Side-chain mutations in a nanobody designed against a Selenomonas VRR-NUC protein

Target, a VRR-NUC domain-containing protein from Selenomonas: MTEKQVERKFVKAVKEAGGLAMKFVSPGRIGVPDRIVLMPDGRIAFAEIKRPGGKLRRAQEAAHREIRTMGFPVCVIRSDTDIRTFCEFFFDA

Starting nanobody (VHH): QLQLVESGGGLVQAGGSMRLSCAASRNIARAIVGWHRQAPGKQRELVAKIRGEKTDYADSVKGRFTISRDNTKNTVYLQMNSLKVEDTAVYYCAAPTTSATPPYWGQGTQVTVSS

Here is the predicted structure of the unmutated complex.
């Protein structure tokens, strides 16, 4: 799977679960996650999309750590298993 | 840097009980914490999750398993009753805020249910 294929599957799975995975951009700040996920109950989470075997860059690691320290989840999505796990964690049945 | 360590697994006969522990390195009162399991040749599945006072369970374990949290010990428990052979798996605890690259899974704790 390519990174674009992982991203398309993730966005579709989040929509089917009742959420919205919007592109996330923070001008002037490098390494921010690719997507902000909105949930119907008013929660948010961030997602970084990678191809299988893909590694985070140092800037991404730093940005993710900062966001997590503020109390917001950041998940790295590389596979169908990661997508299922994300949806199971964040969306109620 | 929140760290989670699983313990409490082992061998148990069908119909028996076992309690797993997930010890956190700091306060987890506001975290989502889940127990997952992976049987040989199967995909990892969510068994139970807890967020605040809200709990959710997989249909396969409802009524038999109970997830709970003790905030004074920063520990999440999975009480497993009426165990079946099909509950045999490696059990992992996880929270989406615990690492730079979730969902990294630790080594887990093996639960083996014999008939």
């Amino acid at each position: 799977m390519t990174e674009k294929q992982v991203e398309r599957k993730f966005v579709k799975a989040v929509k089917e679960a009742g959420g919205l995975a919007m592109k996330f951009v923070s001008p002037g700040r490098i390494g921010v996650p690719d997507r902000i996920v909105l949930m119907p109950d008013g929660r948010i989470a961030f997602a970084e999309i990678k191809r299988p075997g893909g590694k985070l860059r140092r800037a991404q690691e730093a940005a993710h750590r900062e966001i997590r320290t503020m109390g917001f989840p950041v998940c790295v999505i590389r596979s169908d298993t990661d997508i299922r796990t994300f949806c199971e964690f964040f969306f109620d049945a | 840097q929140l760290q989670l360590v699983e313990s409490g697994g082992g061998l148990v006969q069908a119909g028996g009980s076992m309690r797993l522990s997930c010890a956190a390195s700091r306060n987890i009162a506001r975290a989502i914490v889940g127990w997952h399991r992976q049987a040989p040749g199967k995909q990892r599945e969510l068994v139970a999750k807890i967020r605040g006072e809200k709990t959710d369970y997989a249909d396969s374990v409802k009524g038999r398993f109970t997830i709970s949290r003790d905030n004074t010990k920063n520990t999440v428990y999975l009480q497993m009753n009426s165990l079946k052979v099909e509950d045999t798996a490696v059990y992992y605890c996880a929270a989406p805020t615990t690492s730079a690259t979730p969902p990294y899974w630790g080594q887990g704790t093996q639960v083996t249910v014999s008939s």

The site spanned a target helix bearing Glu88, Phe89 and Phe90, the tail around Asp92, and a strand and loop around Pro73 and Cys75. All structures and outcomes were computed, so the rankings reflect predicted interfaces and not measured affinity. Residues are numbered sequentially along each chain, without an antibody scheme. Each trial mutated the best design so far, called the template.

Trial 1 changed Thr97 to Asn and Tyr104 to Leu in CDR3 and scored about level with the starting template, which was retained. Asn97 packed against target Pro73 as threonine had, and neither side chain at 104 made steady contact.

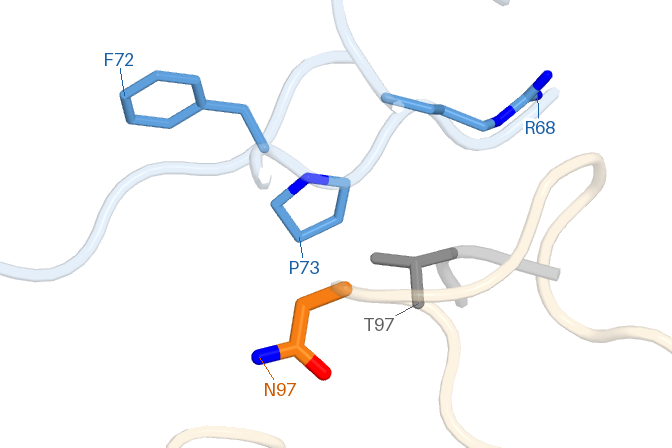
Thr97 to Asn, with the old side chain gray, the new one orange and target Arg68, Phe72 and Pro73 blue. Throughout, dashed lines are the polar contacts of just the one model drawn; the text counts only contacts that most of the models share.

Trial 2, Gly34 to Asp in CDR1, scored far below the template. The glycine had grazed target Phe89, and the variant could not be placed confidently on the target. A carboxylate probably fitted poorly so close to the aromatic ring.

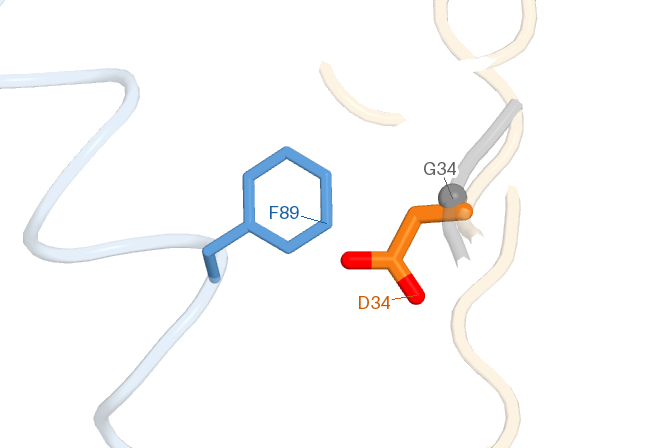
Gly34 to Asp beside target Phe89, overlaid on the template's pose.

Trial 3 combined Pro96 to Phe with Ser99 to Asp in CDR3 and scored far above the template. Phe96 kept proline's packing on target Phe89 and Phe90 and also reached Cys75, plausibly filling this hydrophobic patch better. Asp99 only brushed target Arg68, losing serine's backbone hydrogen bond. Elsewhere, binder His36 gained a hydrogen bond to target Glu88, and binder Lys49 and Asp56 packed against target Asp92. Both mutations were carried forward, their separate contributions unresolved.

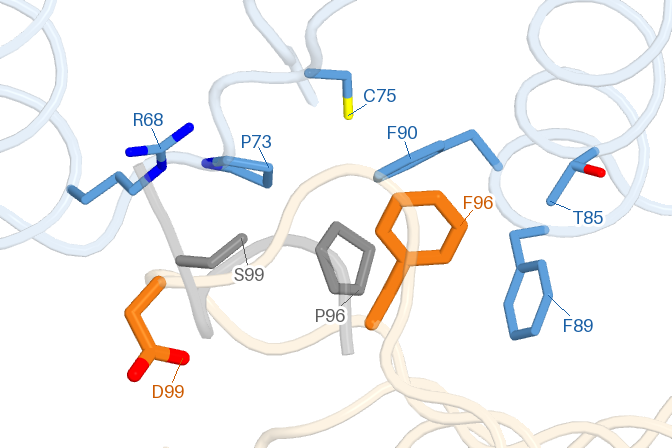
Pro96 to Phe and Ser99 to Asp, with target Arg68, Cys75, Phe89 and Phe90.

In trial 4, Thr101 to Pro in CDR3 scored about the same as the template and was not kept. Threonine's packing on target Cys75 and Val76 disappeared, apparently at little cost.

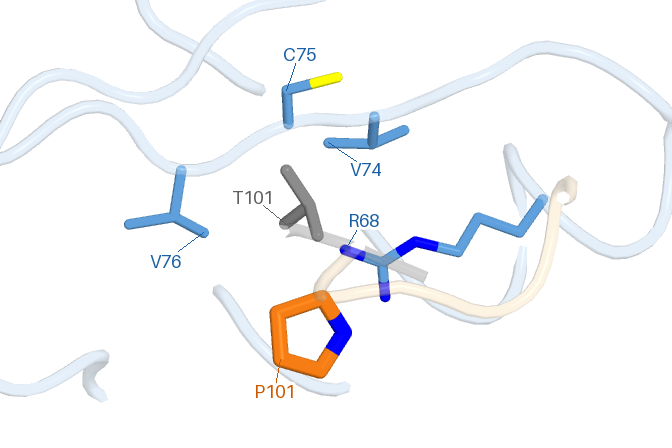
Thr101 to Pro near target Val74, Cys75 and Val76.

Trial 5, Asp56 to Thr in CDR2 with Thr101 to Glu, scored on a par with the template and was set aside. Thr56 removed a negative charge near target Asp92 but gave up packing on the tail and a hydrogen bond to the target Ala93 backbone. Glu101 kept target Val76, lost Cys75 and formed a salt bridge with Arg78. Gains and losses may have cancelled.

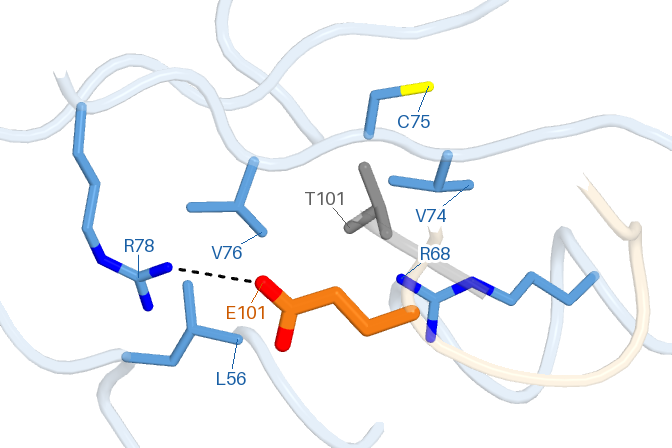
Thr101 to Glu with target Cys75, Val76 and Arg78.

Trial 6 paired Gly34 to Trp with Thr98 to Trp in CDR3 and scored far below the template. Gly34 had lain beside target Phe89 and Thr98 against target Gly71, but the variant gave no reliable complex. Crowding at 34 would agree with trial 2, although Trp98 could also have contributed.

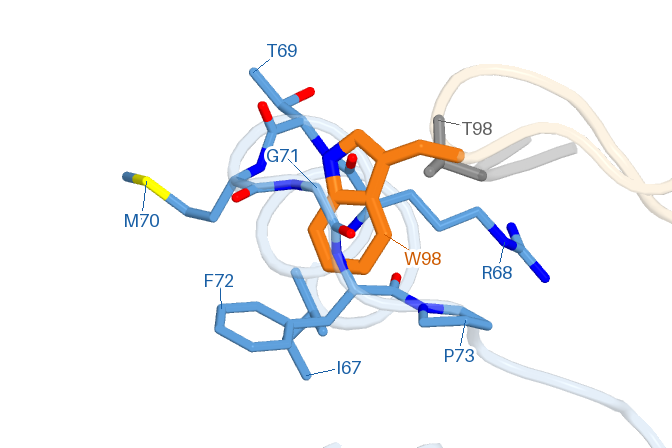
Thr98 to Trp, overlaid on the template's pose, near target Gly71, Phe72 and Pro73.

Asp56 to Lys, in trial 7, scored below the template. Lys56 packed on target Asp92 and hydrogen-bonded to its backbone, yet formed no salt bridge. The contacts with target Ala93 were lost, as was binder Lys49's packing on Asp92. Similar losses were tolerated in trial 5, so another positive charge near binder Lys49 and Lys54 may have been the difficulty.

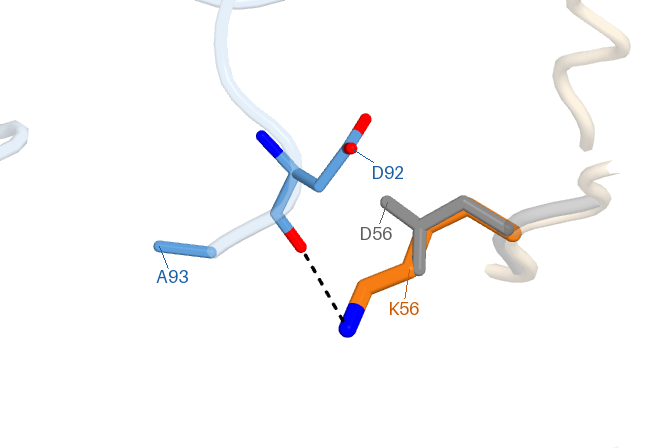
Asp56 to Lys beside target Asp92 and Ala93.

Trial 8 changed Thr98 to Leu and Pro102 to His in CDR3 and scored above the template. Leu98 extended its nonpolar packing from target Gly71 to Pro73. Whereas proline had only skimmed target Asp82, His102 packed on target Val76 and hydrogen-bonded to its backbone, which a proline side chain cannot do. Binder Thr101 also gained a main-chain hydrogen bond with Val76. Either mutation could have helped seat the loop, and both were kept.

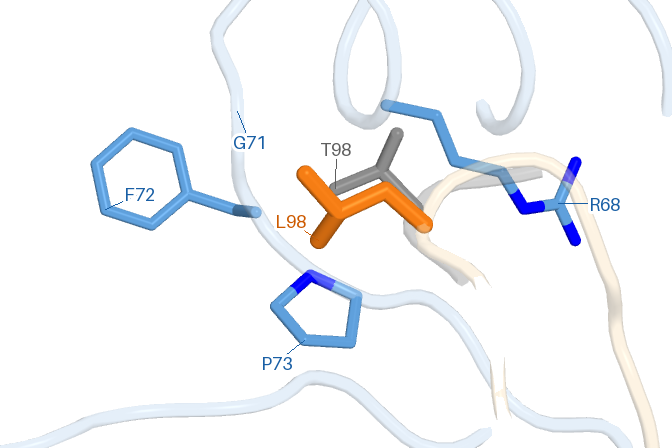
Thr98 to Leu with target Gly71, Phe72 and Pro73.

Trial 9, Ala95 to Ile in CDR3, scored below the template. Neither residue touched the target steadily. Binder Arg44 lost its backbone hydrogen bond to target Arg84, while binder Arg51 gained a salt bridge to target Asp92. The contacts offered no direct explanation.

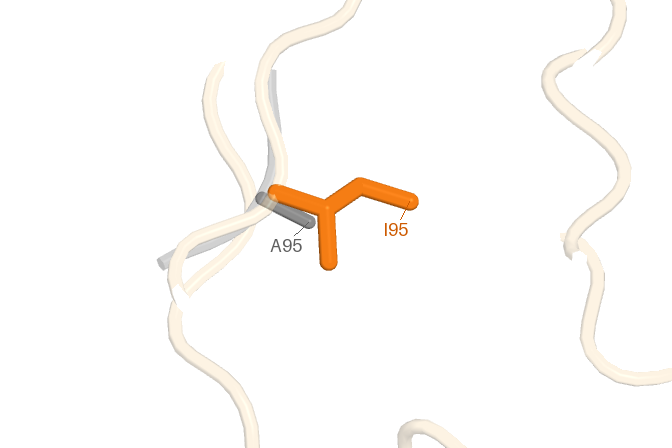
Ala95 to Ile, with no target residue near enough to draw.

With Ile32 to Tyr and Gly34 to Met in CDR1, trial 10 scored far below the template. Tyr32 preserved packing on target Phe89 and Phe90 and added a hydrogen bond to target Arg43. Met34 pressed against target Glu88 and Phe89, but binder His36 and Lys49 lost their contacts with Phe89. Methionine may have displaced its neighbours, though the tyrosine's effect was not isolated.

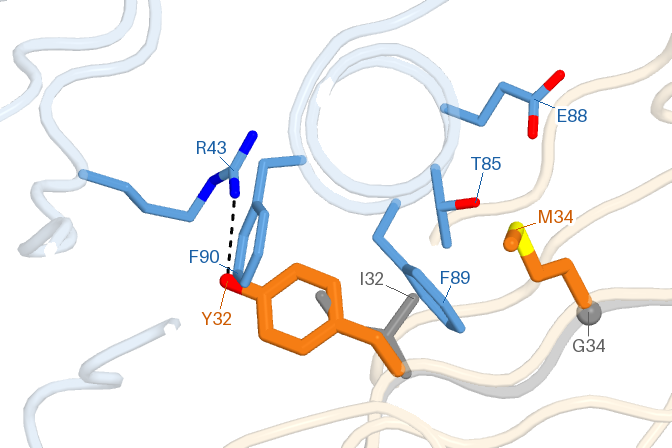
Ile32 to Tyr and Gly34 to Met, with target Arg43, Glu88, Phe89 and Phe90.

Trial 11 introduced Asp99 to Leu and Ala100 to Trp in CDR3 and scored below the template. As before, both positions only brushed target Arg68, and position 100 also Val74. The larger hydrophobic groups thus found no packing of their own, and removing a negative charge near the arginine may have added to the cost.

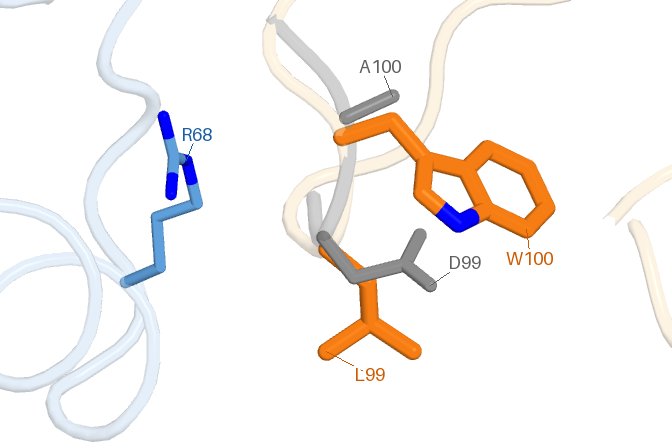
Asp99 to Leu and Ala100 to Trp near target Arg68.

In trial 12, Gly34 to Ala with Ala95 to Leu scored far below the template. Ala34 now packed on target Phe89 and Leu95 just reached it, while binder Lys49 stopped packing on target Asp92. Even a methyl group at 34 may have been too much, but enlarging residue 95 had already been unfavourable alone.

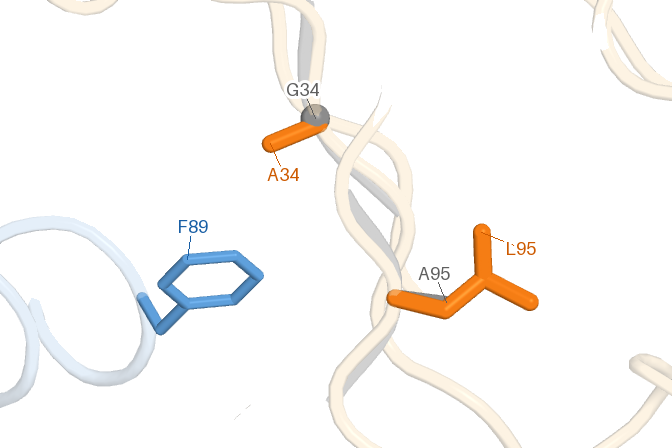
Gly34 to Ala and Ala95 to Leu beside target Phe89.

Trial 13, Lys49 to Asn in CDR2, scored far below the template. Lysine had hydrogen-bonded to the backbone of target Glu88, Phe89 and Phe91, packed on Phe89 and Asp92, and formed a salt bridge with Asp92. Asparagine kept only the Glu88 bond. A long, positive side chain suits the exposed carbonyls at the end of a helix, and the short, neutral amide probably lacked both the reach and the charge.

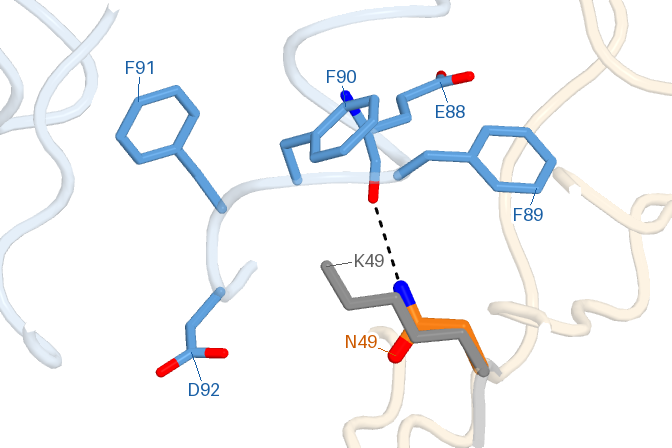
Lys49 to Asn with target Glu88 through Asp92.

Trial 14 combined Lys49 to His with His102 to Tyr and scored far below the template. His49 hydrogen-bonded to target Asp92 and the Glu88 backbone but lost lysine's other contacts, including the salt bridge. Tyr102 still packed on target Val76, exchanging the bond to that backbone for one to target Arg78. Given trial 13, losing the lysine was the likelier cause.

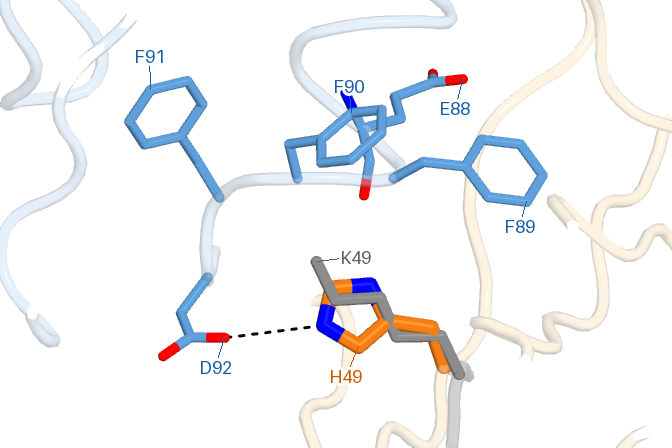
Lys49 to His with target Glu88 through Asp92.

Arg51 to Gln in CDR2 and Phe96 to Ile, in trial 15, together scored far below the template. Gln51 replaced a like-charge contact with target Arg43 by a hydrogen bond but forfeited the salt bridge to target Asp41. Ile96 held target Phe89 and Phe90 without reaching Cys75, and binder Lys49 lost its packing and salt bridge with target Asp92. Any of these losses could have mattered.

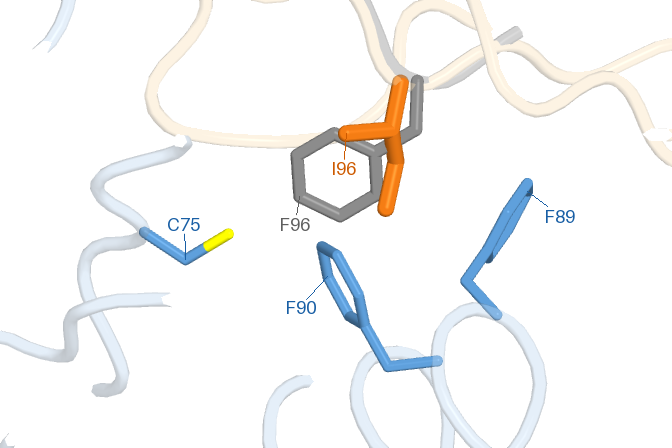
Phe96 to Ile with target Cys75, Phe89 and Phe90.

Trial 16 repeated Thr101 to Pro, which scored above the template and was kept. Pro101 retained threonine's packing and main-chain hydrogen bond with target Val76 and added packing on Cys75, although binder His36 no longer packed on target Phe89. The same mutation had made no steady contact in trial 4. With Leu98 and His102 present, the loop may have adopted a shape that the rigid proline could support.

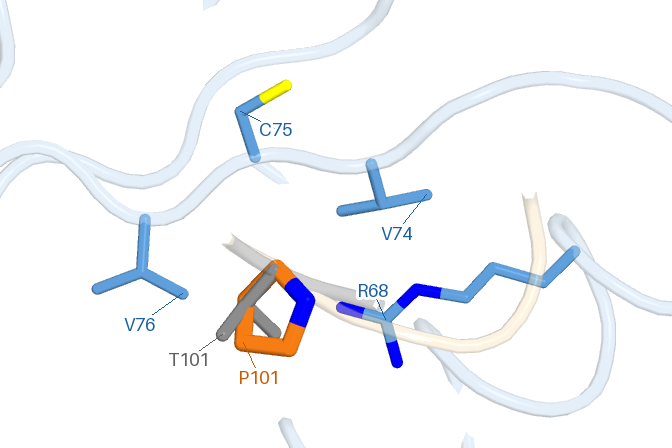
Thr101 to Pro near target Val74, Cys75 and Val76.

The best design carried Phe96, Leu98, Asp99, Pro101 and His102. It scored far above the start, and its interface was predicted with confidence.

Final nanobody: QLQLVESGGGLVQAGGSMRLSCAASRNIARAIVGWHRQAPGKQRELVAKIRGEKTDYADSVKGRFTISRDNTKNTVYLQMNSLKVEDTAVYYCAAFTLDAPHPYWGQGTQVTVSS

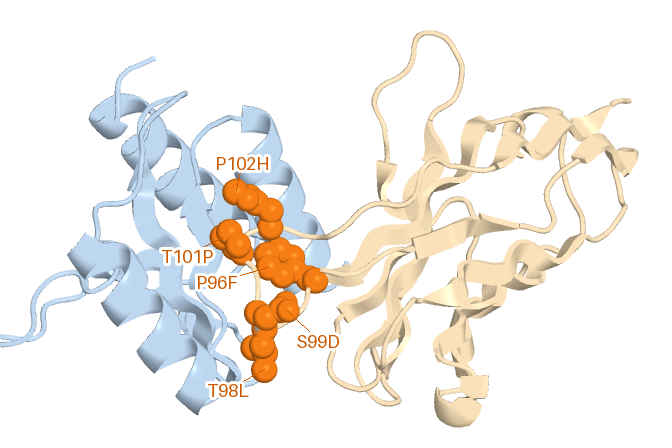
The final complex, with the target pale blue, the binder pale orange and side chains that differ from the start as orange spheres.

Overall, the predictions favoured hydrophobic cover over target Phe89 and Phe90, supplied by binder Ile32 and an aromatic Phe96 that also reached target Cys75. They favoured a long, positive Lys49 at the end of the target helix, with binder Arg51 and Lys54 retained against target Asp41 and Asp92. In CDR3, the preferred combination placed nonpolar Leu98 on target Gly71 through Pro73, and rigid Pro101 and hydrogen-bonding His102 against target Val76. The predictions argued against shortening binder Lys49, enlarging Ala95, placing lysine at 56, or adding hydrophobic bulk at 99 and 100 together. They also favoured leaving glycine at binder position 34, since every variant with a side chain there scored far below its template.